The target is an ArsR family transcriptional regulator from Gordonia, or possibly one domain of it. Its binding site is largely helical, with adjoining loops and a little strand, and its partner here is an 87-residue minibinder. All structures and outcomes are computed, so every shift in binding is a prediction rather than a measurement.

Target sequence: MRDRTRPTAGLAARLADTIGPLRRALLRSARAADDLPDIPDAQVEVLRILITGHRRTERTPSEIASHLRLARPTVSNLLGQMVRAGLVQRAAPDTDDKRRAPVVPTERAVELLTRFDAASEAVLRRALTDFTASELSSLESSLDLLDKLSDSLVERLE

Starting binder: MDDDARAFLFYLMSRAARIFAELAESPDDPRYVKYRMSAFIIYLRLLVKYFGKYYGGNGYFPDSLMSVARYYFASFFRRFRRFLRRR

Modelled complex:
Amino acid sequence: MRDRTRPTAGLAARLADTIGPLRRALLRSARAADDLPDIPDAQVEVLRILITGHRRTERTPSEIASHLRLARPTVSNLLGQMVRAGLVQRAAPDTDDKRRAPVVPTERAVELLTRFDAASEAVLRRALTDFTASELSSLESSLDLLDKLSDSLVERLE
Amino acid sequence: MDDDARAFLFYLMSRAARIFAELAESPDDPRYVKYRMSAFIIYLRLLVKYFGKYYGGNGYFPDSLMSVARYYFASFFRRFRRFLRRR
Repeated sequence: MRDRTRPTAGLAARLADTIGPLRRALLRSARAADDLPDIPDAQVEVLRILITGHRRTERTPSEIASHLRLARPTVSNLLGQMVRAGLVQRAAPDTDDKRRAPVVPTERAVELLTRFDAASEAVLRRALTDFTASELSSLESSLDLLDKLSDSLVERLE
Repeated sequence: MDDDARAFLFYLMSRAARIFAELAESPDDPRYVKYRMSAFIIYLRLLVKYFGKYYGGNGYFPDSLMSVARYYFASFFRRFRRFLRRR
């Protein structure tokens, strides 16, 4: 039975204060380990949709804009930047409707994201060797709760 | 061989294998099949690139790996051609 007197506002602030610095430390460590370029966060989010998307078919600018909850002109500018950077390209549409012209990741984008993910895992694996079995078990349980929180946040955006 | 290089090659194989499994289990959605197939091919090209980078100076590229790749490509293109013909 949960304790209703526990302050959620304090926990929420603590979570916000912890997640950001942890993410930044991981990103810095992974880049240093593999000398990877600094790709803007918004571009990484698009690449996650296109490359590592979990059973997603979002490929058109409209679908990407809907997923990111951004205005269509904002997404068009973002994708233009990514085309010029060699990270994505527009394929021929499957129909006459230009709105359905898909955005396809390039080999370079897949390579960079994969190298980054592999470097991040390696950095984490090495850092976790400092943890006891009990600490690893506690961390794993906490990750299950973070997954639940993530699902709740995503559901609230719908 | 360098453990990091070996781990990265297996990481690439893992990503390619995951996409292949998704394609085997996915519904008949032409957009999904098309784009996941393209991603699968990209991972295979990266495998060849990095395998050559790490081992190419010695000229050793296992014939058994090429035989496995060739077998899966044949099955892949047979399914893909059937899909295109139905339209």

The binder meets the target through its first two helices. Each trial alters the parent, the best design so far, and is judged against it.

Trial 1 is I19T/D29N/M66K, following which the target is predicted to be bound about as well as by the parent. Binder positions 19, in helix 1, and 66, in helix 3, make no lasting contact before or after. In a loop, the new N29 just grazes target T57, while binder L46 stops packing against target E107. The changes are not kept.

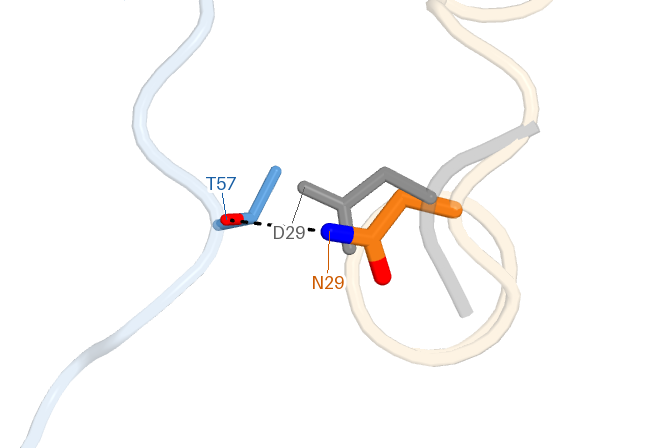
D29N beside target T57, with the old side chain gray, the new one orange and the target blue. Throughout, dashed lines are the polar contacts of just the one model drawn; the text follows the consensus of the predictions, so the two can differ.

If the binder is edited by K49P, in trial 2, it is expected to bind far less strongly. K49, in helix 2, forms a salt bridge with target E111, and the variant cannot be placed reliably. Proline removes the charge and lacks the backbone NH that a helix needs, so both contact and helix probably suffer.

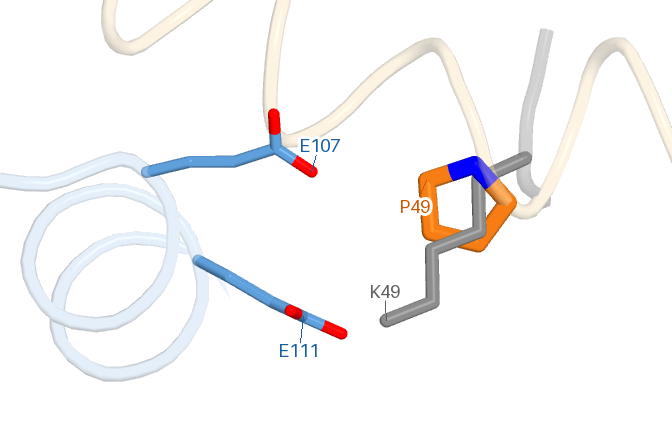
K49P, laid onto the parent's pose, with target E107 and E111.

In trial 3, the computed effect of L12M on binding is a reduction. L12, in helix 1, only brushes target T114, and with methionine the binding arrangement becomes uncertain. So light a contact explains little, though branched leucine may support the helix's packing better than flexible methionine.

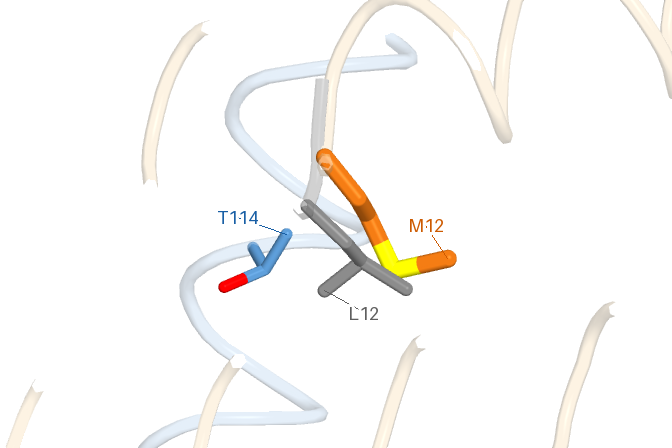
L12M beside target T114.

Were the binder to take on D29V, as in trial 4, the predicted result would be a large loss of binding. D29 has no stable target contact to lose, yet no dependable complex emerges. Since asparagine was tolerated in trial 1, this loop may need a small polar residue to hold its shape.

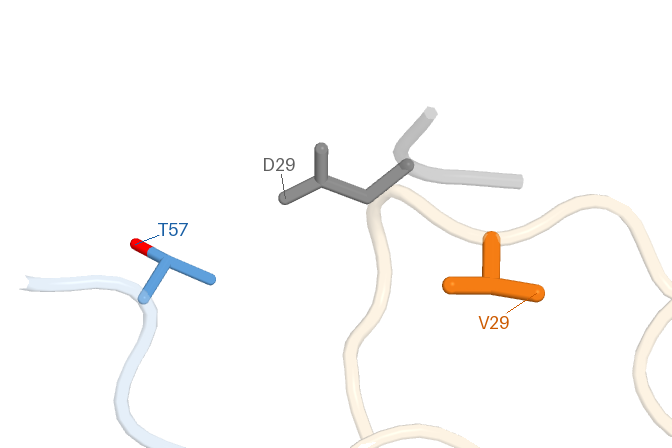
D29V, laid onto the parent's pose, with target T57.

With D4Q, in trial 5, modelled binding comes out about equal to the parent's. D4, in helix 1, pairs with target R126, whereas neutral glutamine merely grazes target D34. The salt bridge appears dispensable, but nothing is gained and D4 stays.

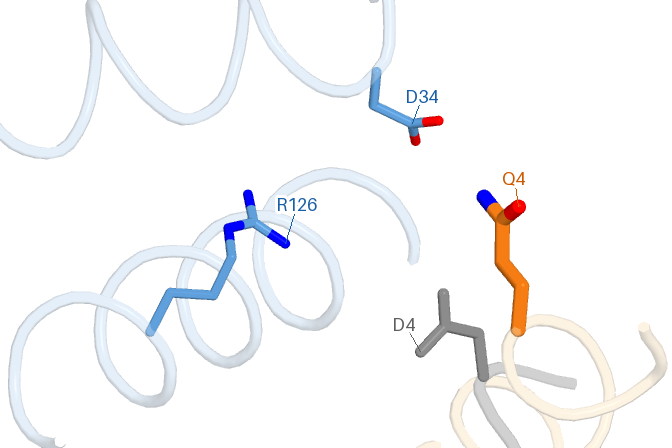
D4Q with target D34 and R126.

Following S14R, in trial 6, the target is predicted to be bound better than by the parent. The short serine in helix 1 makes no lasting contact, but arginine reaches target E121 and forms a salt bridge. Length and positive charge together probably account for the gain, and this variant becomes the parent.

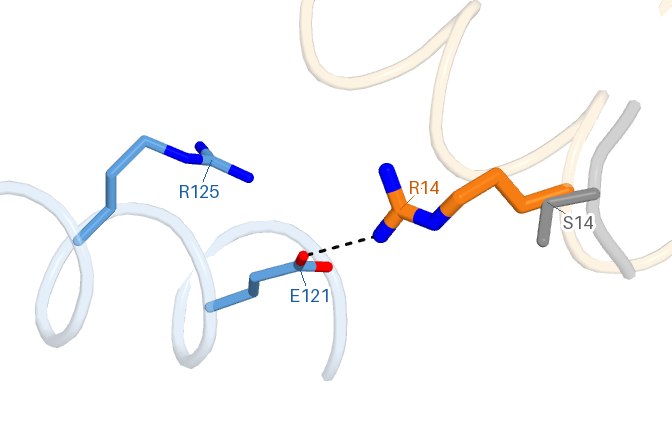
S14R with target E121 and R125.

Edited by L65V in trial 7, the binder is expected to bind about as strongly as before. The position lies in helix 3, away from the interface, and neither side chain engages the target. The parent keeps its leucine.

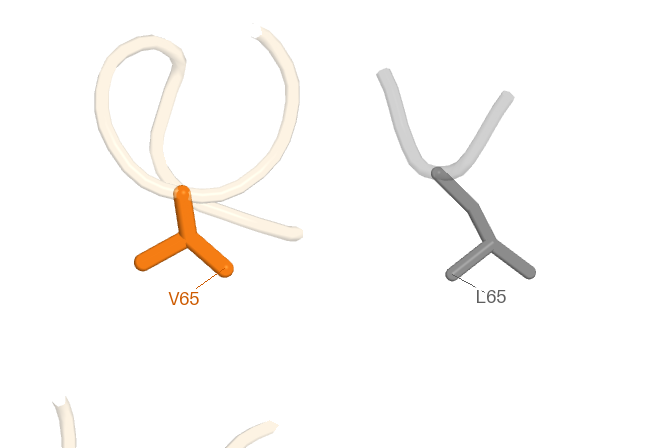
L65V, with the old binder laid onto the new pose and no target residue near enough to draw.

The predicted effect of Y50R, in trial 8, is a large reduction in binding. Y50, in helix 2, both packs against target E111 and hydrogen-bonds to it, while the variant has no trustworthy placement. Arginine could in principle pair with glutamate, but charge seems a poor substitute for the ring and its hydroxyl.

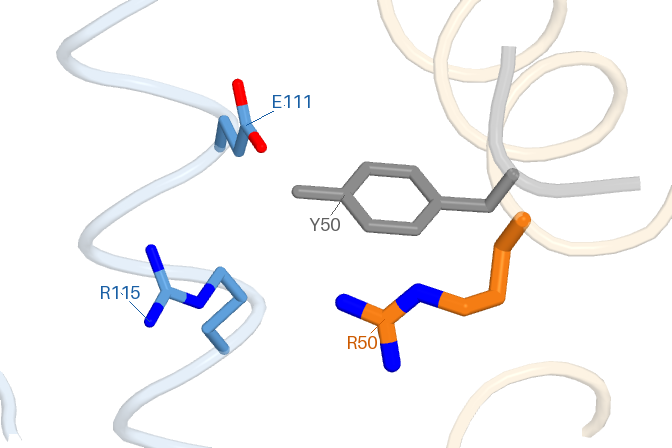
Y50R with target E111 and R115.

Trial 9 combines Y11N/Y32L/K49R, and the computed result is a large loss of binding. In the parent, Y11 of helix 1 lies across target T114, D117, A118 and E121. From helix 2, Y32 rests on target R55 and T57, and K49 pairs with target E111. The variant finds no convincing fit. Losing the broad aromatic surfaces is a plausible cause, but no single change can be blamed.

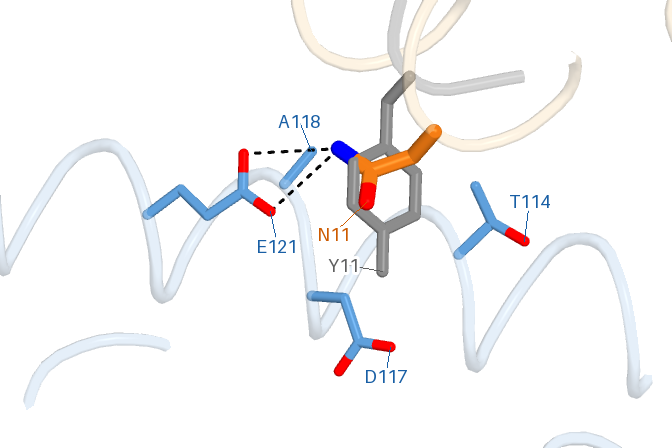
Y11N with target T114, D117, A118 and E121.

With D4A, in trial 10, predicted binding comes out weaker than the parent's. D4 by now only brushes target R126, and alanine makes no stable contact. Binder R36 also shifts its hydrogen bond from the backbone of target I51 to that of G53. Because glutamine was tolerated earlier, position 4 may need polarity or reach more than charge.

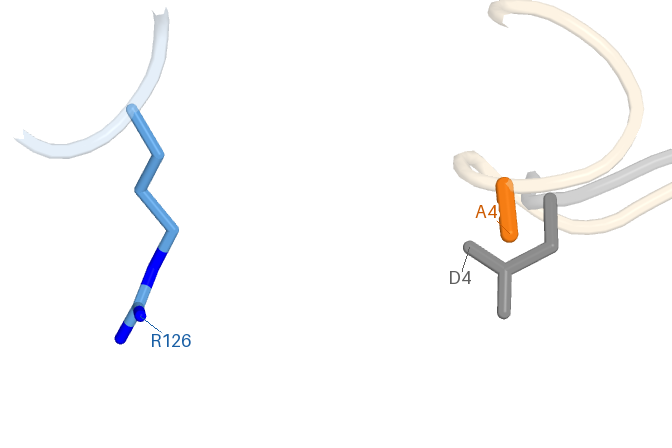
D4A beside target R126.

Following Y50Q, in trial 11, the target is expected to be bound far worse than by the parent. The variant cannot be positioned with confidence. Glutamine can donate hydrogen bonds, but like arginine it offers no ring to lay against target E111, which suggests that tyrosine's shape matters here.

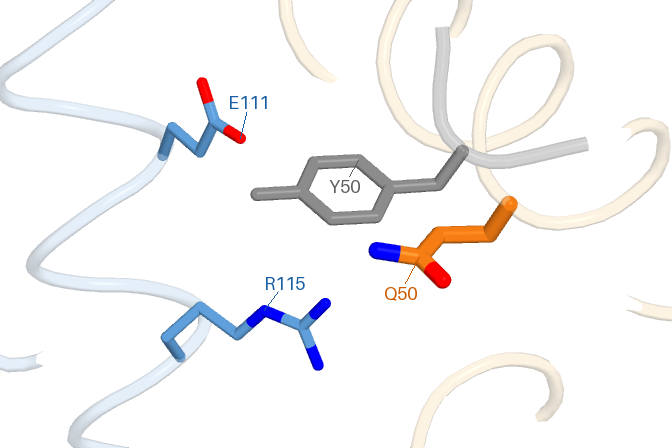
Y50Q with target E111 and R115.

If the binder is edited by Y43F, in trial 12, it is predicted to bind far less strongly. Both rings pack from helix 2 against target V110, and binder R36 even gains a hydrogen bond to the backbone of target G53. The contacts do not explain the loss, although the only chemical difference is the missing hydroxyl.

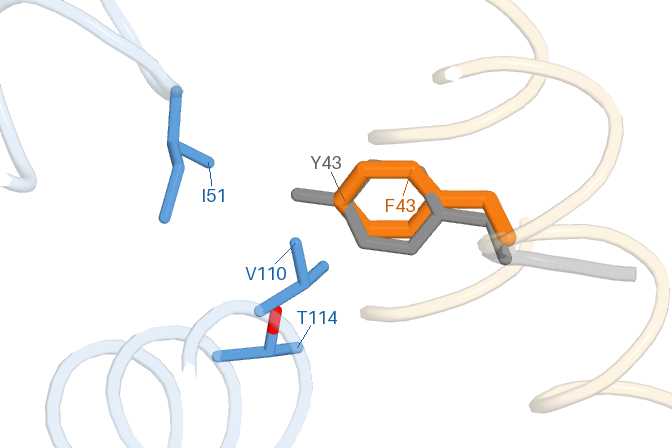
Y43F with target I51, V110 and T114.

In trial 13, the modelled effect of Y11F/R31K/Y50A on binding is a large reduction. The changes strip the hydroxyl from Y11, shorten the helix 2 residue that pairs with target E63, and remove the ring lying on target E111. No reliable complex results. The earlier trials at position 50 make Y50A a suspect, though it is not isolated here.

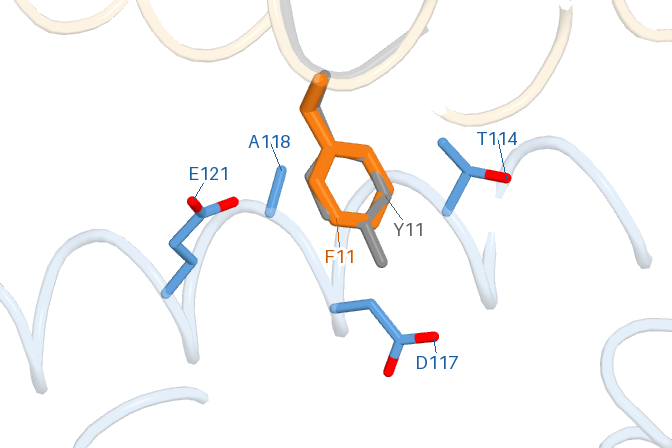
Y11F with target T114, D117, A118 and E121.

Were the binder to take on A39I, as in trial 14, the expected result would be an improvement in binding. Alanine in helix 2 has no steady contact, whereas isoleucine packs against target P105. One turn away, binder Y35 gains packing against target V104 and P105 and a hydrogen bond to the backbone of target L50. The larger nonpolar side chain probably fills a gap and helps seat its neighbor. This variant is the new parent.

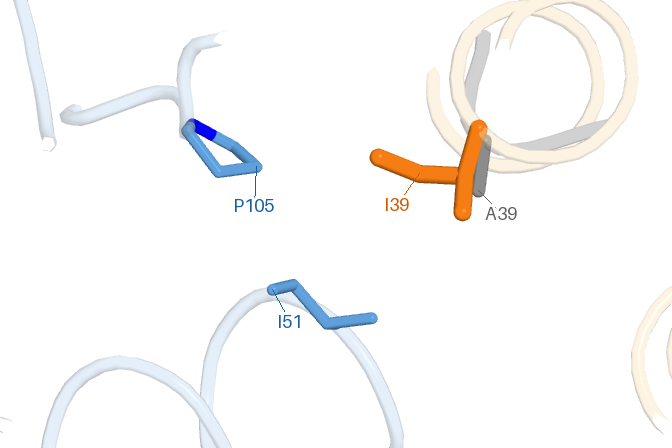
A39I with target I51 and P105.

With Y11F/E22P/R45Y, in trial 15, computed binding comes out far weaker than the parent's. Y11 loses its hydroxyl, proline enters helix 1 at a position with no stable target contact, and helix 2 gives up the charge that pairs R45 with target E107. The variant's placement is uncertain, and any of these changes could contribute.

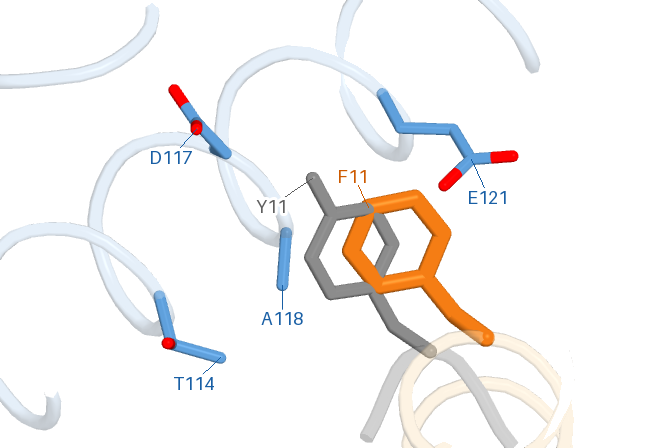
Y11F, laid onto the parent's pose, with target T114, D117, A118 and E121.

Following R14H/R36M/R45L, in trial 16, the target is predicted to be bound far worse than by the parent. These arginines supply salt bridges to target E121 and E107 and, from R36 in helix 2, a hydrogen bond to the backbone of target I51. Their largely uncharged replacements yield no credible complex. The loss of polar pairing is a likely cause, but each position's share is unknown.

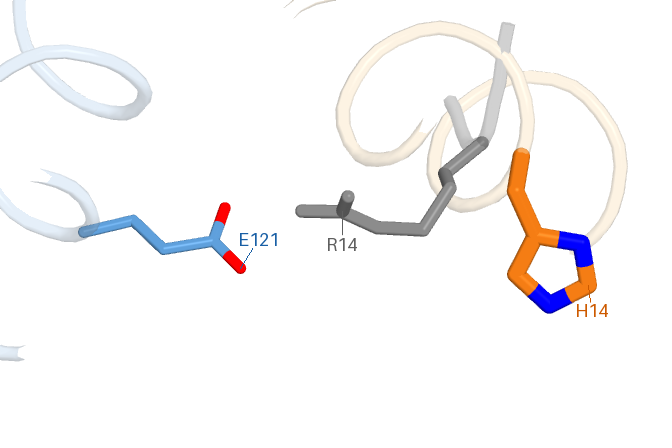
R14H, laid onto the parent's pose, with target E121.

Edited by D3E/A7I/F8L in trial 17, the binder is expected to bind more strongly. All three positions lie in helix 1. D3 has no lasting contact, but the longer glutamate packs against target R125 and forms a salt bridge with it. A7 only grazes that arginine, whereas isoleucine covers target A118, E121 and A122. L8 retains the contacts of F8 with target T114 and A118 but leaves R115. Binder Y11 trades its packing on target A118 and E121 for a hydrogen bond to D117. The helix seems to fit better overall, though the credit cannot be divided, and the changes are kept together.

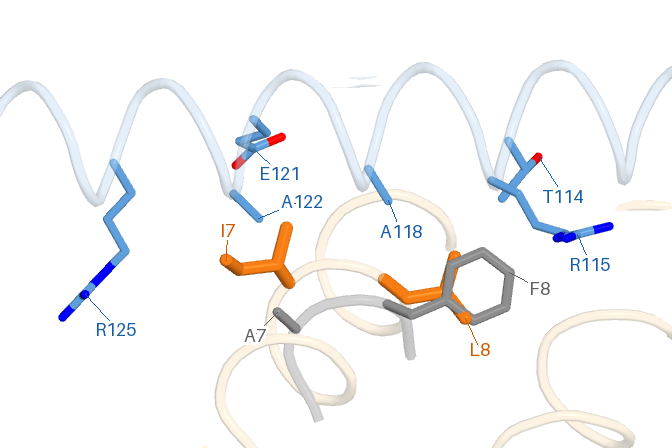
F8L and A7I with target T114, R115, A118, E121, A122 and R125.

This variant is the best design overall. It carries D3E/A7I/F8L/S14R/A39I, has a confidently modelled interface, and is predicted to bind far better than the starting binder.

Final binder: MDEDARILLFYLMRRAARIFAELAESPDDPRYVKYRMSIFIIYLRLLVKYFGKYYGGNGYFPDSLMSVARYYFASFFRRFRRFLRRR

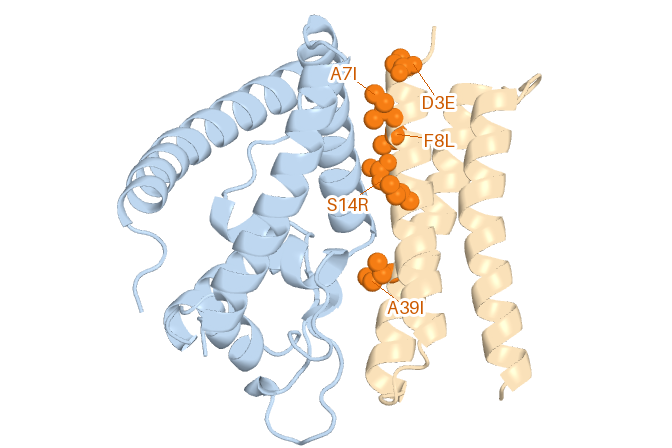
The final complex, with the target pale blue, the binder pale orange and side chains that differ from the start as orange spheres.

The predictions favor a binder that covers the target's helical face with nonpolar side chains and meets its charges with opposite ones. Binder I7, L8, Y11 and L12 cover the stretch from target T114 to A122, while I42, Y43 and L46 gather around target V110. A bulky aliphatic residue at binder position 39, beside Y35, suits target P105. Long basic side chains at binder positions 14, 45 and 49 pair with target E121, E107 and E111, glutamate at position 3 meets target R125, and R36 hydrogen-bonds to the target backbone.

Tyrosine is favored at binder positions 43 and 50, leucine at 12, and polar residues at 4 and 29. The predictions argue against proline in the contacting helices, against removing several interface arginines together, and against assuming that a similar side chain, or a change outside the contacts, will be harmless.